How a Nanobody Is Fitted to a Mycobacterial DUF732 Domain

The target is a DUF732 domain-containing protein from Mycobacteriaceae, and the binder is a nanobody, numbered sequentially along the chain shown.

Target sequence: MFSRLTTASAIVAAALGSTLALSTGTATASPAQDEQFANILTQLDIPHESPEQAATLGNHICRLLAENGAAGPNPVPVVRGVVTTLTNGGLEKGQAVQVMRASAAIYCPQFGSVMGR

Starting nanobody: QVQLVESGGGLVQPRGSLRLSCAASGFSLSFFARSWYRQAPGKEREMVSTISSDGSSTNYSDSVKGRFTISRDNAKNTVYLHMNSLKPEDTAVYYCNAKGGRNSPWGQGTQVTVSS

Folding the sequences together gives this model.
Amino acid sequence: MFSRLTTASAIVAAALGSTLALSTGTATASPAQDEQFANILTQLDIPHESPEQAATLGNHICRLLAENGAAGPNPVPVVRGVVTTLTNGGLEKGQAVQVMRASAAIYCPQFGSVMGR
Amino acid sequence: QVQLVESGGGLVQPRGSLRLSCAASGFSLSFFARSWYRQAPGKEREMVSTISSDGSSTNYSDSVKGRFTISRDNAKNTVYLHMNSLKPEDTAVYYCNAKGGRNSPWGQGTQVTVSS
């Protein structure tokens, strides 16, 4: 049965479903996640060259969170420090907070709970 | 706040060379494309050159193509403009762009004067 189609093939995509089933909830970066992150940067007026290049910013923010102990007992100073690093780079505080939240949600969800709700 | 320091300008003879530097403090330049602009007295600011975030792609205005070279050193958070075969028409204040977000101001620039 097929199998088919329905299955099928097209399939592949089918369900595919639609294009996106991004809800597949992958924990690792994917092209669709990079496009999602790039769209957020566009909404925040943060310039970027491509989804792949945008993802380097997201991954860098995740690395800052991890290296400075966001998973540890005192995450608030870590989160503030990352925001400060971003605003020192020319982002407004709102841009910095939102790009940090998006980075965590997409690329390092283990830090999502420390972003404040 | 990001701080930009353009340097390396000066007075130079025609057909001379200069290297401009744009050092940024704080956020790394490696995430963003960077550009050099210039503004001659009485003229609008114009783009001179642009370089992609990883340095793999460059672009130049027709007036400088073949004479100027843009480069970046992401470890030093610095962008350079190597200017060769300078002409009096290159006389201007040169600015690098700092646009990483809404709060990126222009610096004071560096004056390049090519005497005749």

Every structure and every effect on binding described here is computed, read from how a structure prediction model scores the interface, and none has been measured.

Trial 1 makes three substitutions, A33P + S52N + G100F, one in each of the binder's three CDR loops. The binder bearing them is predicted to engage the target less tightly than the working design does, so the starting sequence stands. The model gives no dependable placement for either version, so no contacts can explain the result. Proline restricts the backbone, and A33P may therefore disturb the first loop, but the trial does not separate the three changes.

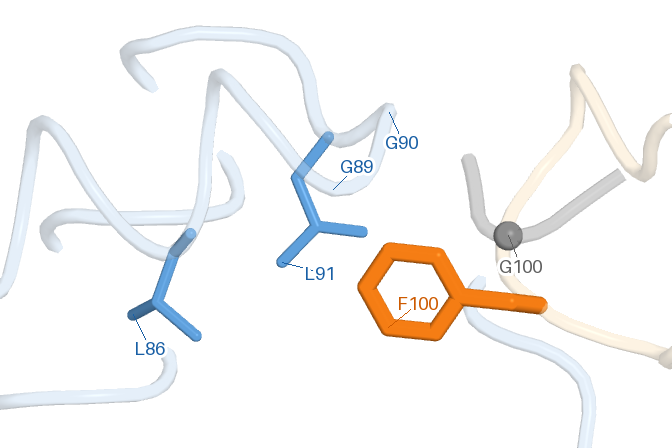
G100F in the binder, with the old side chain gray, the new one orange and target residues L86, G89, G90 and L91 blue. Throughout, dashed lines are the polar contacts of just the one model drawn; the description keeps to bonds found in a majority of the models.

Trial 2 tests F27I in CDR1 with G101D in CDR3. F27I + G101D is predicted to be a loss for binding, and neither change is kept. The pose is again too uncertain to show what either residue touches. Isoleucine gives up the aromatic ring of phenylalanine, while aspartate puts a negative charge where glycine has no side chain; either could plausibly hurt.

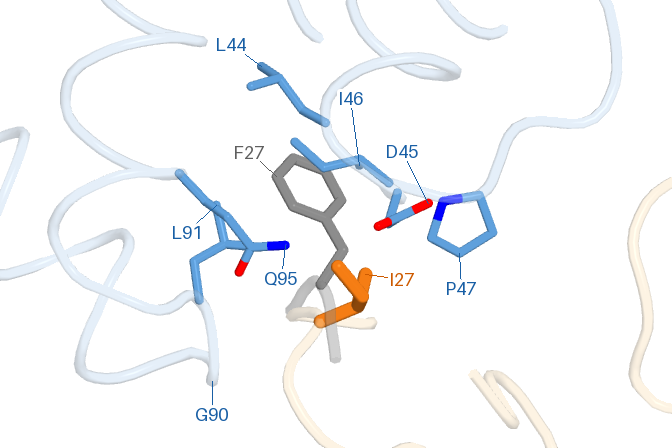
F27I, with the old binder laid onto the new pose, near target residues L44, D45, I46, P47, G90, L91 and Q95.

Trial 3 stays within CDR1 and makes F27A + F31E. Under this variant, interaction with the target is predicted to be disfavoured, and the starting sequence remains the working design. Without a reliable pose, only the chemistry can be compared: two aromatic side chains are lost, one to a small methyl group and the other to a negative charge. A loop that relies on nonpolar contact would probably suffer from both.

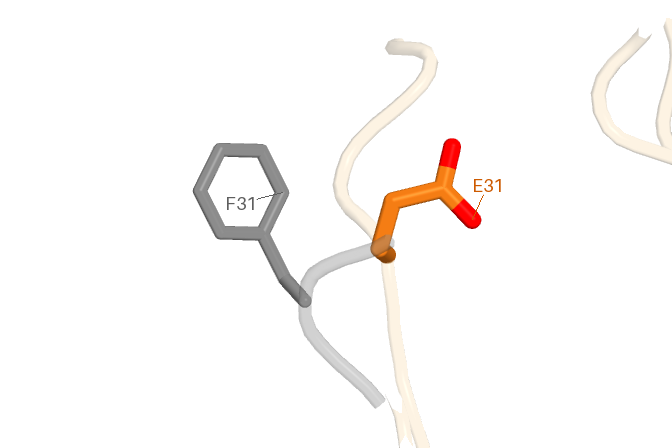
F31E, with the old binder laid onto the new pose and no target residue close enough to be drawn.

Trial 4 pairs L29S in CDR1 with S52N in CDR2. If L29S + S52N is made, binding to the target is likely to be better, and both substitutions are carried forward. A usable pose now appears. In it, S29 has no lasting contact with the target and N52 only grazes the target's E49, so these contacts do not explain the improvement. Elsewhere, S53 hydrogen-bonds to E49, and the backbone of N103 pairs with that of the target's G90.

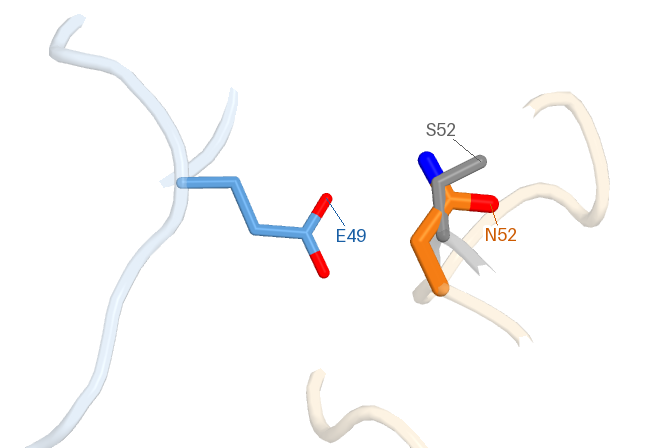
S52N in the binder, beside target residue E49.

Trial 5 changes one residue in CDR2 and two in CDR3: S53T + G101Q + N103D. The variant is likely to bind the target far less avidly than the working design, which is unchanged. Before the change, S53 bonds to E49 through both its backbone and its side chain, G101 lies lightly against P47, G90, L91 and Q95, and N103 holds G90. Afterwards no dependable pose remains. Glutamine adds a long side chain where glycine has none, so crowding at 101 is one possible cause among the three changes.

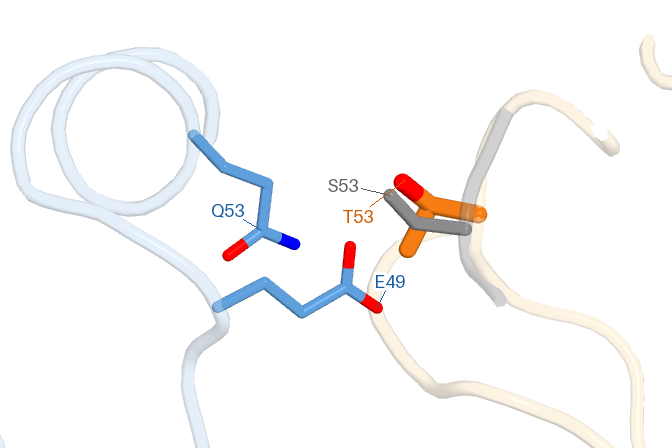
S53T, with the variant laid onto the earlier design's pose, near target residues E49 and Q53.

Trial 6 places two aromatic residues in CDR3, G100F + N103Y. The binder bearing them is predicted to engage the target much less tightly than the working design does, and neither is adopted. G100 had made only slight contact with P47, whereas N103 had its backbone bond to G90; the new model keeps neither with any confidence. Tyrosine is much larger than asparagine and may not fit so close to the target, though G100F changes at the same time.

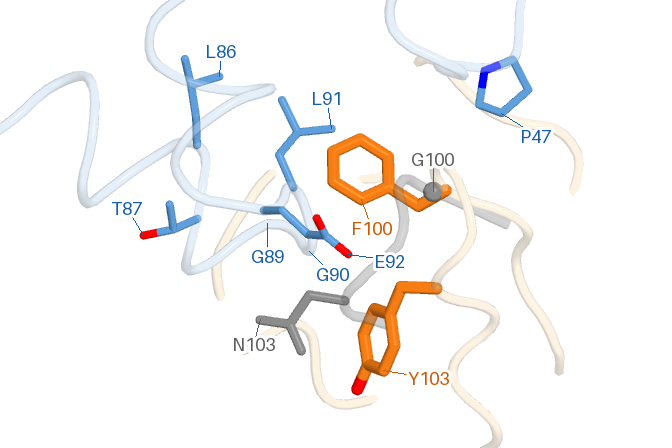
G100F + N103Y, near target residues P47, L86, T87, G89, G90, L91 and E92.

Trial 7 combines D54S in CDR2 with N103Y in CDR3. D54S + N103Y is predicted to be a large loss for binding, and the working design stays as it is. D54 had no lasting contact to lose, while N103 had the backbone bond to G90. Suspicion therefore falls on the bulky tyrosine, although the pair is not separated here.

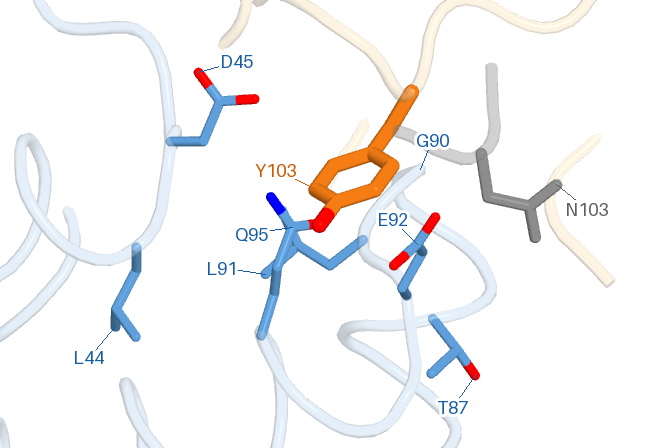
N103Y, with the variant laid onto the earlier design's pose, near target residues L44, D45, T87, G90, L91, E92 and Q95.

Trial 8 makes S28L in CDR1 and D54S in CDR2. Under the S28L + D54S variant, interaction with the target is predicted to be favoured, and both substitutions join the working design. S28 had no lasting contact, but L28 rests against the target's L86, G89 and L91. Position 54 has no steady contact before or after. The likeliest reading is that a nonpolar side chain suits this leucine-lined spot, though a contribution from D54S cannot be excluded.

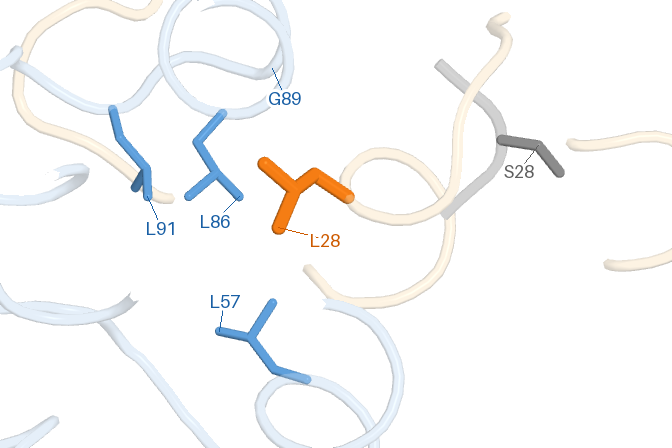
S28L, with the old binder laid onto the new pose, near target residues L57, L86, G89 and L91.

Trial 9 makes G100F + N103Y on the new working design. If this pair is introduced, binding to the target is likely to be much poorer, and neither change is kept. G100 still only skims P47, but N103 now lies against E92 as well as bonding to G90 through its backbone. No trustworthy pose survives the substitutions. As before, the size of tyrosine at 103 is a plausible obstacle, not a proven one.

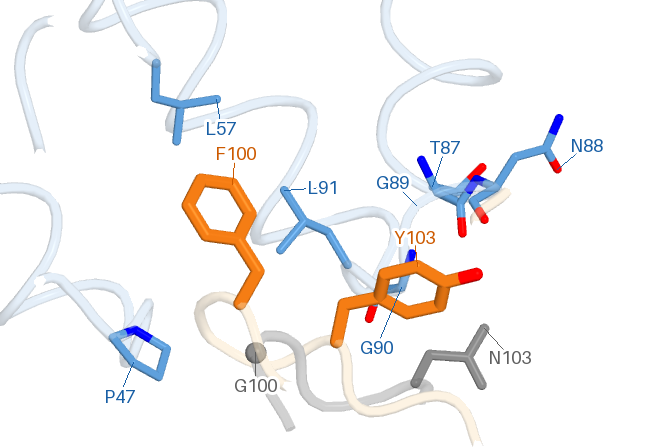
N103Y + G100F, with the variant laid onto the earlier design's pose, near target residues P47, L57, T87, N88, G89, G90 and L91.

Trial 10 alters two CDR1 aromatics and a CDR3 glycine: F27Y + F31W + G101Q. The variant is likely to bind the target far less avidly than the working design, which is retained. F27 had nestled against T56, L57 and H60; F31 had covered Q53, A54 and L57, with a backbone hydrogen bond to Q53; G101 had lightly met G90, L91 and Q95. All of this becomes uncertain. Both aromatic positions remain aromatic, so loss of aromaticity is not the reason; added size or polarity may be.

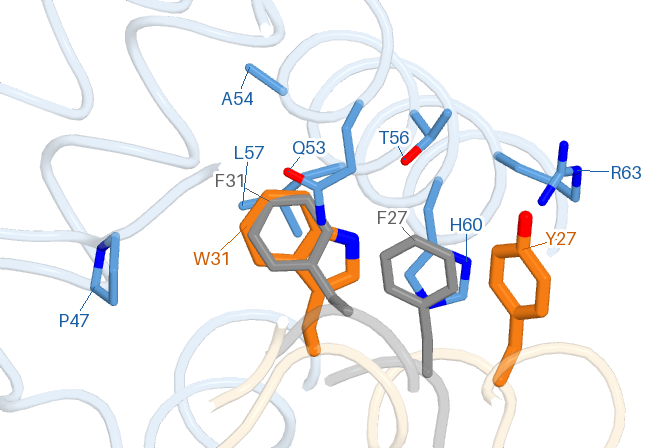
F31W + F27Y, near target residues P47, Q53, A54, T56, L57, H60 and R63.

Trial 11 introduces F27V + L28S in CDR1 and R102Q in CDR3. The binder bearing them is predicted to engage the target much less tightly than the working design does, so L28 and its neighbours stay. F27 and L28 had supplied nonpolar contact, and R102 had formed salt bridges with D45 and E92, along with hydrogen bonds to the backbone of L44 and, through its own backbone, to Q95. Glutamine is uncharged and cannot make those salt bridges, which may account for part of the loss.

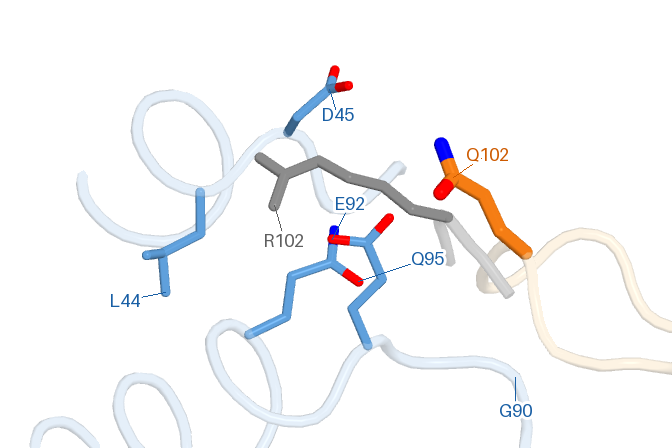
R102Q, near target residues L44, D45, G90, E92 and Q95.

Trial 12 makes F27L + F32W, both in CDR1. F27L + F32W is predicted to be a large loss for binding, and both phenylalanines remain. F27 had been seated against T56, L57 and H60, and F32 against I46. Leucine is still nonpolar but has no ring, which may matter beside H60; the larger tryptophan could equally be at fault.

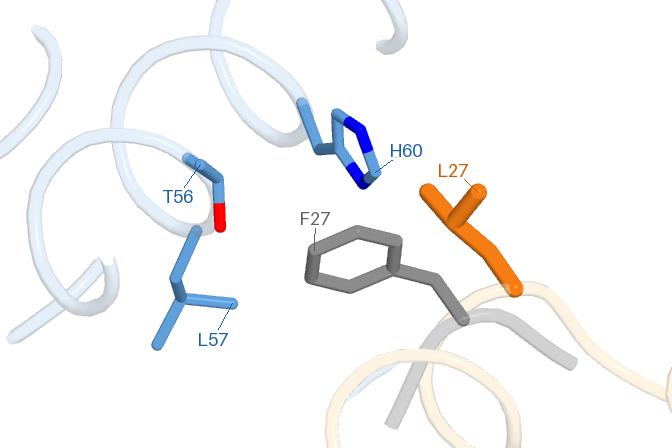
F27L, near target residues T56, L57 and H60.

Trial 13 adds two positive charges, F31R in CDR1 and S54K in CDR2. Under the F31R + S54K variant, interaction with the target is predicted to be strongly disfavoured, and the working design is unaltered. F31 had covered Q53, A54 and L57 and bonded to Q53 through its backbone, whereas S54 had touched nothing steadily. A charged arginine is probably a poor substitute for phenylalanine beside A54 and L57.

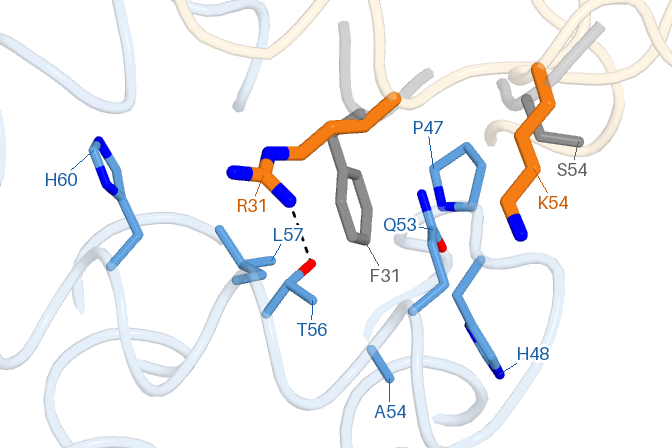
F31R + S54K, near target residues P47, H48, Q53, A54, T56, L57 and H60.

Trial 14 puts F32M in CDR1 and G100I in CDR3. If F32M + G100I is made, binding to the target is likely to be much poorer, and neither is carried forward. F32 had leaned on I46 and G100 had just reached P47. Both new side chains are nonpolar, as this surface would seem to allow, so the old contacts do not explain the size of the drop.

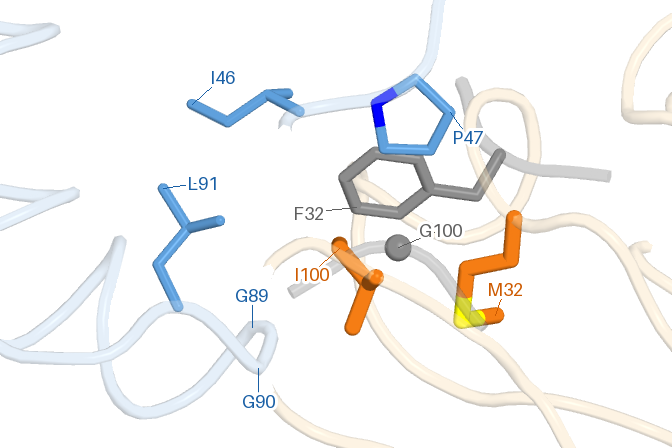
G100I + F32M, near target residues I46, P47, G89, G90 and L91.

Trial 15 rewrites three neighbouring CDR3 residues, G100F + G101S + R102K. The variant is likely to bind the target far less avidly than the working design, which keeps its original CDR3. Lysine retains the positive charge of R102, so charge alone does not account for the loss of the salt bridges to D45 and E92. Serine adds a side chain where G101 sits close to G90, L91 and Q95, and this may contribute.

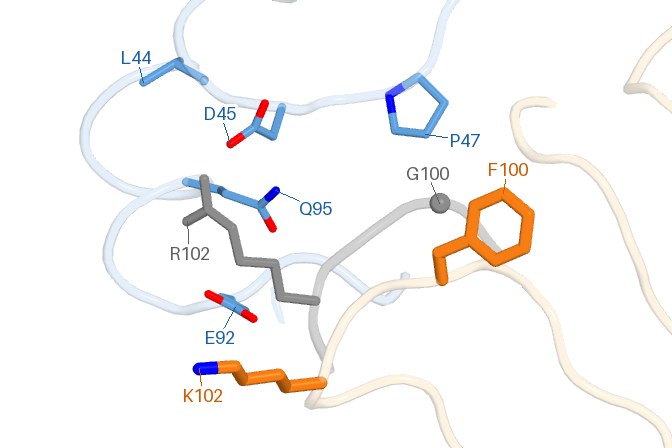
R102K + G100F, near target residues L44, D45, P47, E92 and Q95.

Trial 16 combines F32Y in CDR1 with G100F + R102K in CDR3. The binder bearing all three is predicted to engage the target more tightly than the working design does, and all three are carried forward. The pose shifts. Y32 gives up I46 and hydrogen-bonds to the backbone of G89, while F100 covers I46, P47 and L91. K102 loses the salt bridges but bonds to the backbones of T87 and G90. N52 now hydrogen-bonds to E49, and F27 reaches L64, although F31 loses its backbone bond to Q53. The exchange of F32's nonpolar contact for F100's is a plausible source of the improvement, but the three changes act together.

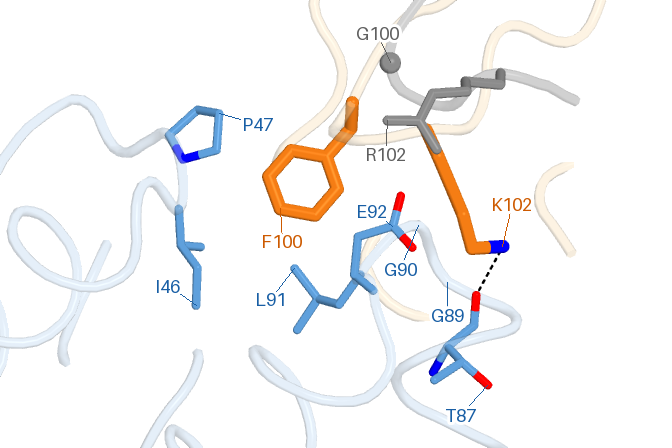
R102K + G100F, with the old binder laid onto the new pose, near target residues I46, P47, T87, G89, G90, L91 and E92.

Trial 17 makes F31M in CDR1 and S56A in CDR2. F31M + S56A is predicted to be a large loss for binding, and neither is kept. Here the contacts hardly change: M31 still lies on Q53 and L57, as F31 did, and position 56 has no steady contact in either version. They do not explain the drop, though the loss of F31's aromatic ring is a possible factor.

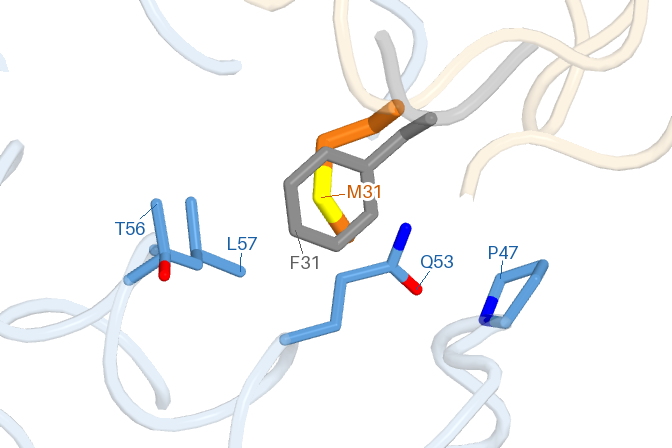
F31M, near target residues P47, Q53, T56 and L57.

The best design overall is the one from trial 16, which carries S28L, L29S, F32Y, S52N, D54S, G100F and R102K. It is predicted to bind far more tightly than the starting nanobody, with moderate confidence in the modelled interface.

Best design: QVQLVESGGGLVQPRGSLRLSCAASGFLSSFYARSWYRQAPGKEREMVSTINSSGSSTNYSDSVKGRFTISRDNAKNTVYLHMNSLKPEDTAVYYCNAKFGKNSPWGQGTQVTVSS

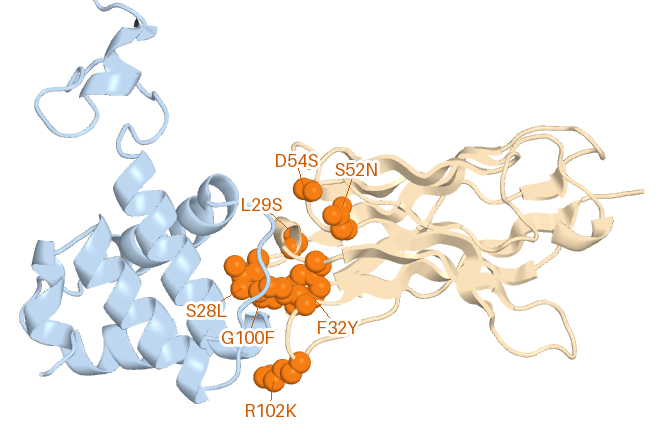
The whole complex, with the target pale blue, the binder pale orange and the side chains that differ from the start shown as orange spheres.

For this target, the predictions favor nonpolar side chains over its greasy patches, joined to polar ones that reach its exposed backbone. In CDR1, F27 lies against H60, L64, T85 and L86, and F31 against Q53 and L57. Every replacement tried at either position accompanies a predicted loss, though never alone, so both are best left as phenylalanine. Leucine suits position 28, beside G89, and tyrosine suits 32, where it bonds to the backbone of G89. In CDR2, N52 and S53 offer small polar groups to E49 and Q53.

In CDR3, phenylalanine at 100 covers I46, P47 and L91, but it is favored only alongside Y32 and K102; without Y32 it appears only in losing combinations. Position 102 seems to want a positive charge, now supplied by a lysine that bonds to the backbone of T87. N103 bonds to the backbone of N88 and rests on G90. The changes to avoid are tyrosine or aspartate at 103, any side chain at G101, and a charge in place of F31, each with the reservation that it was tried only in company.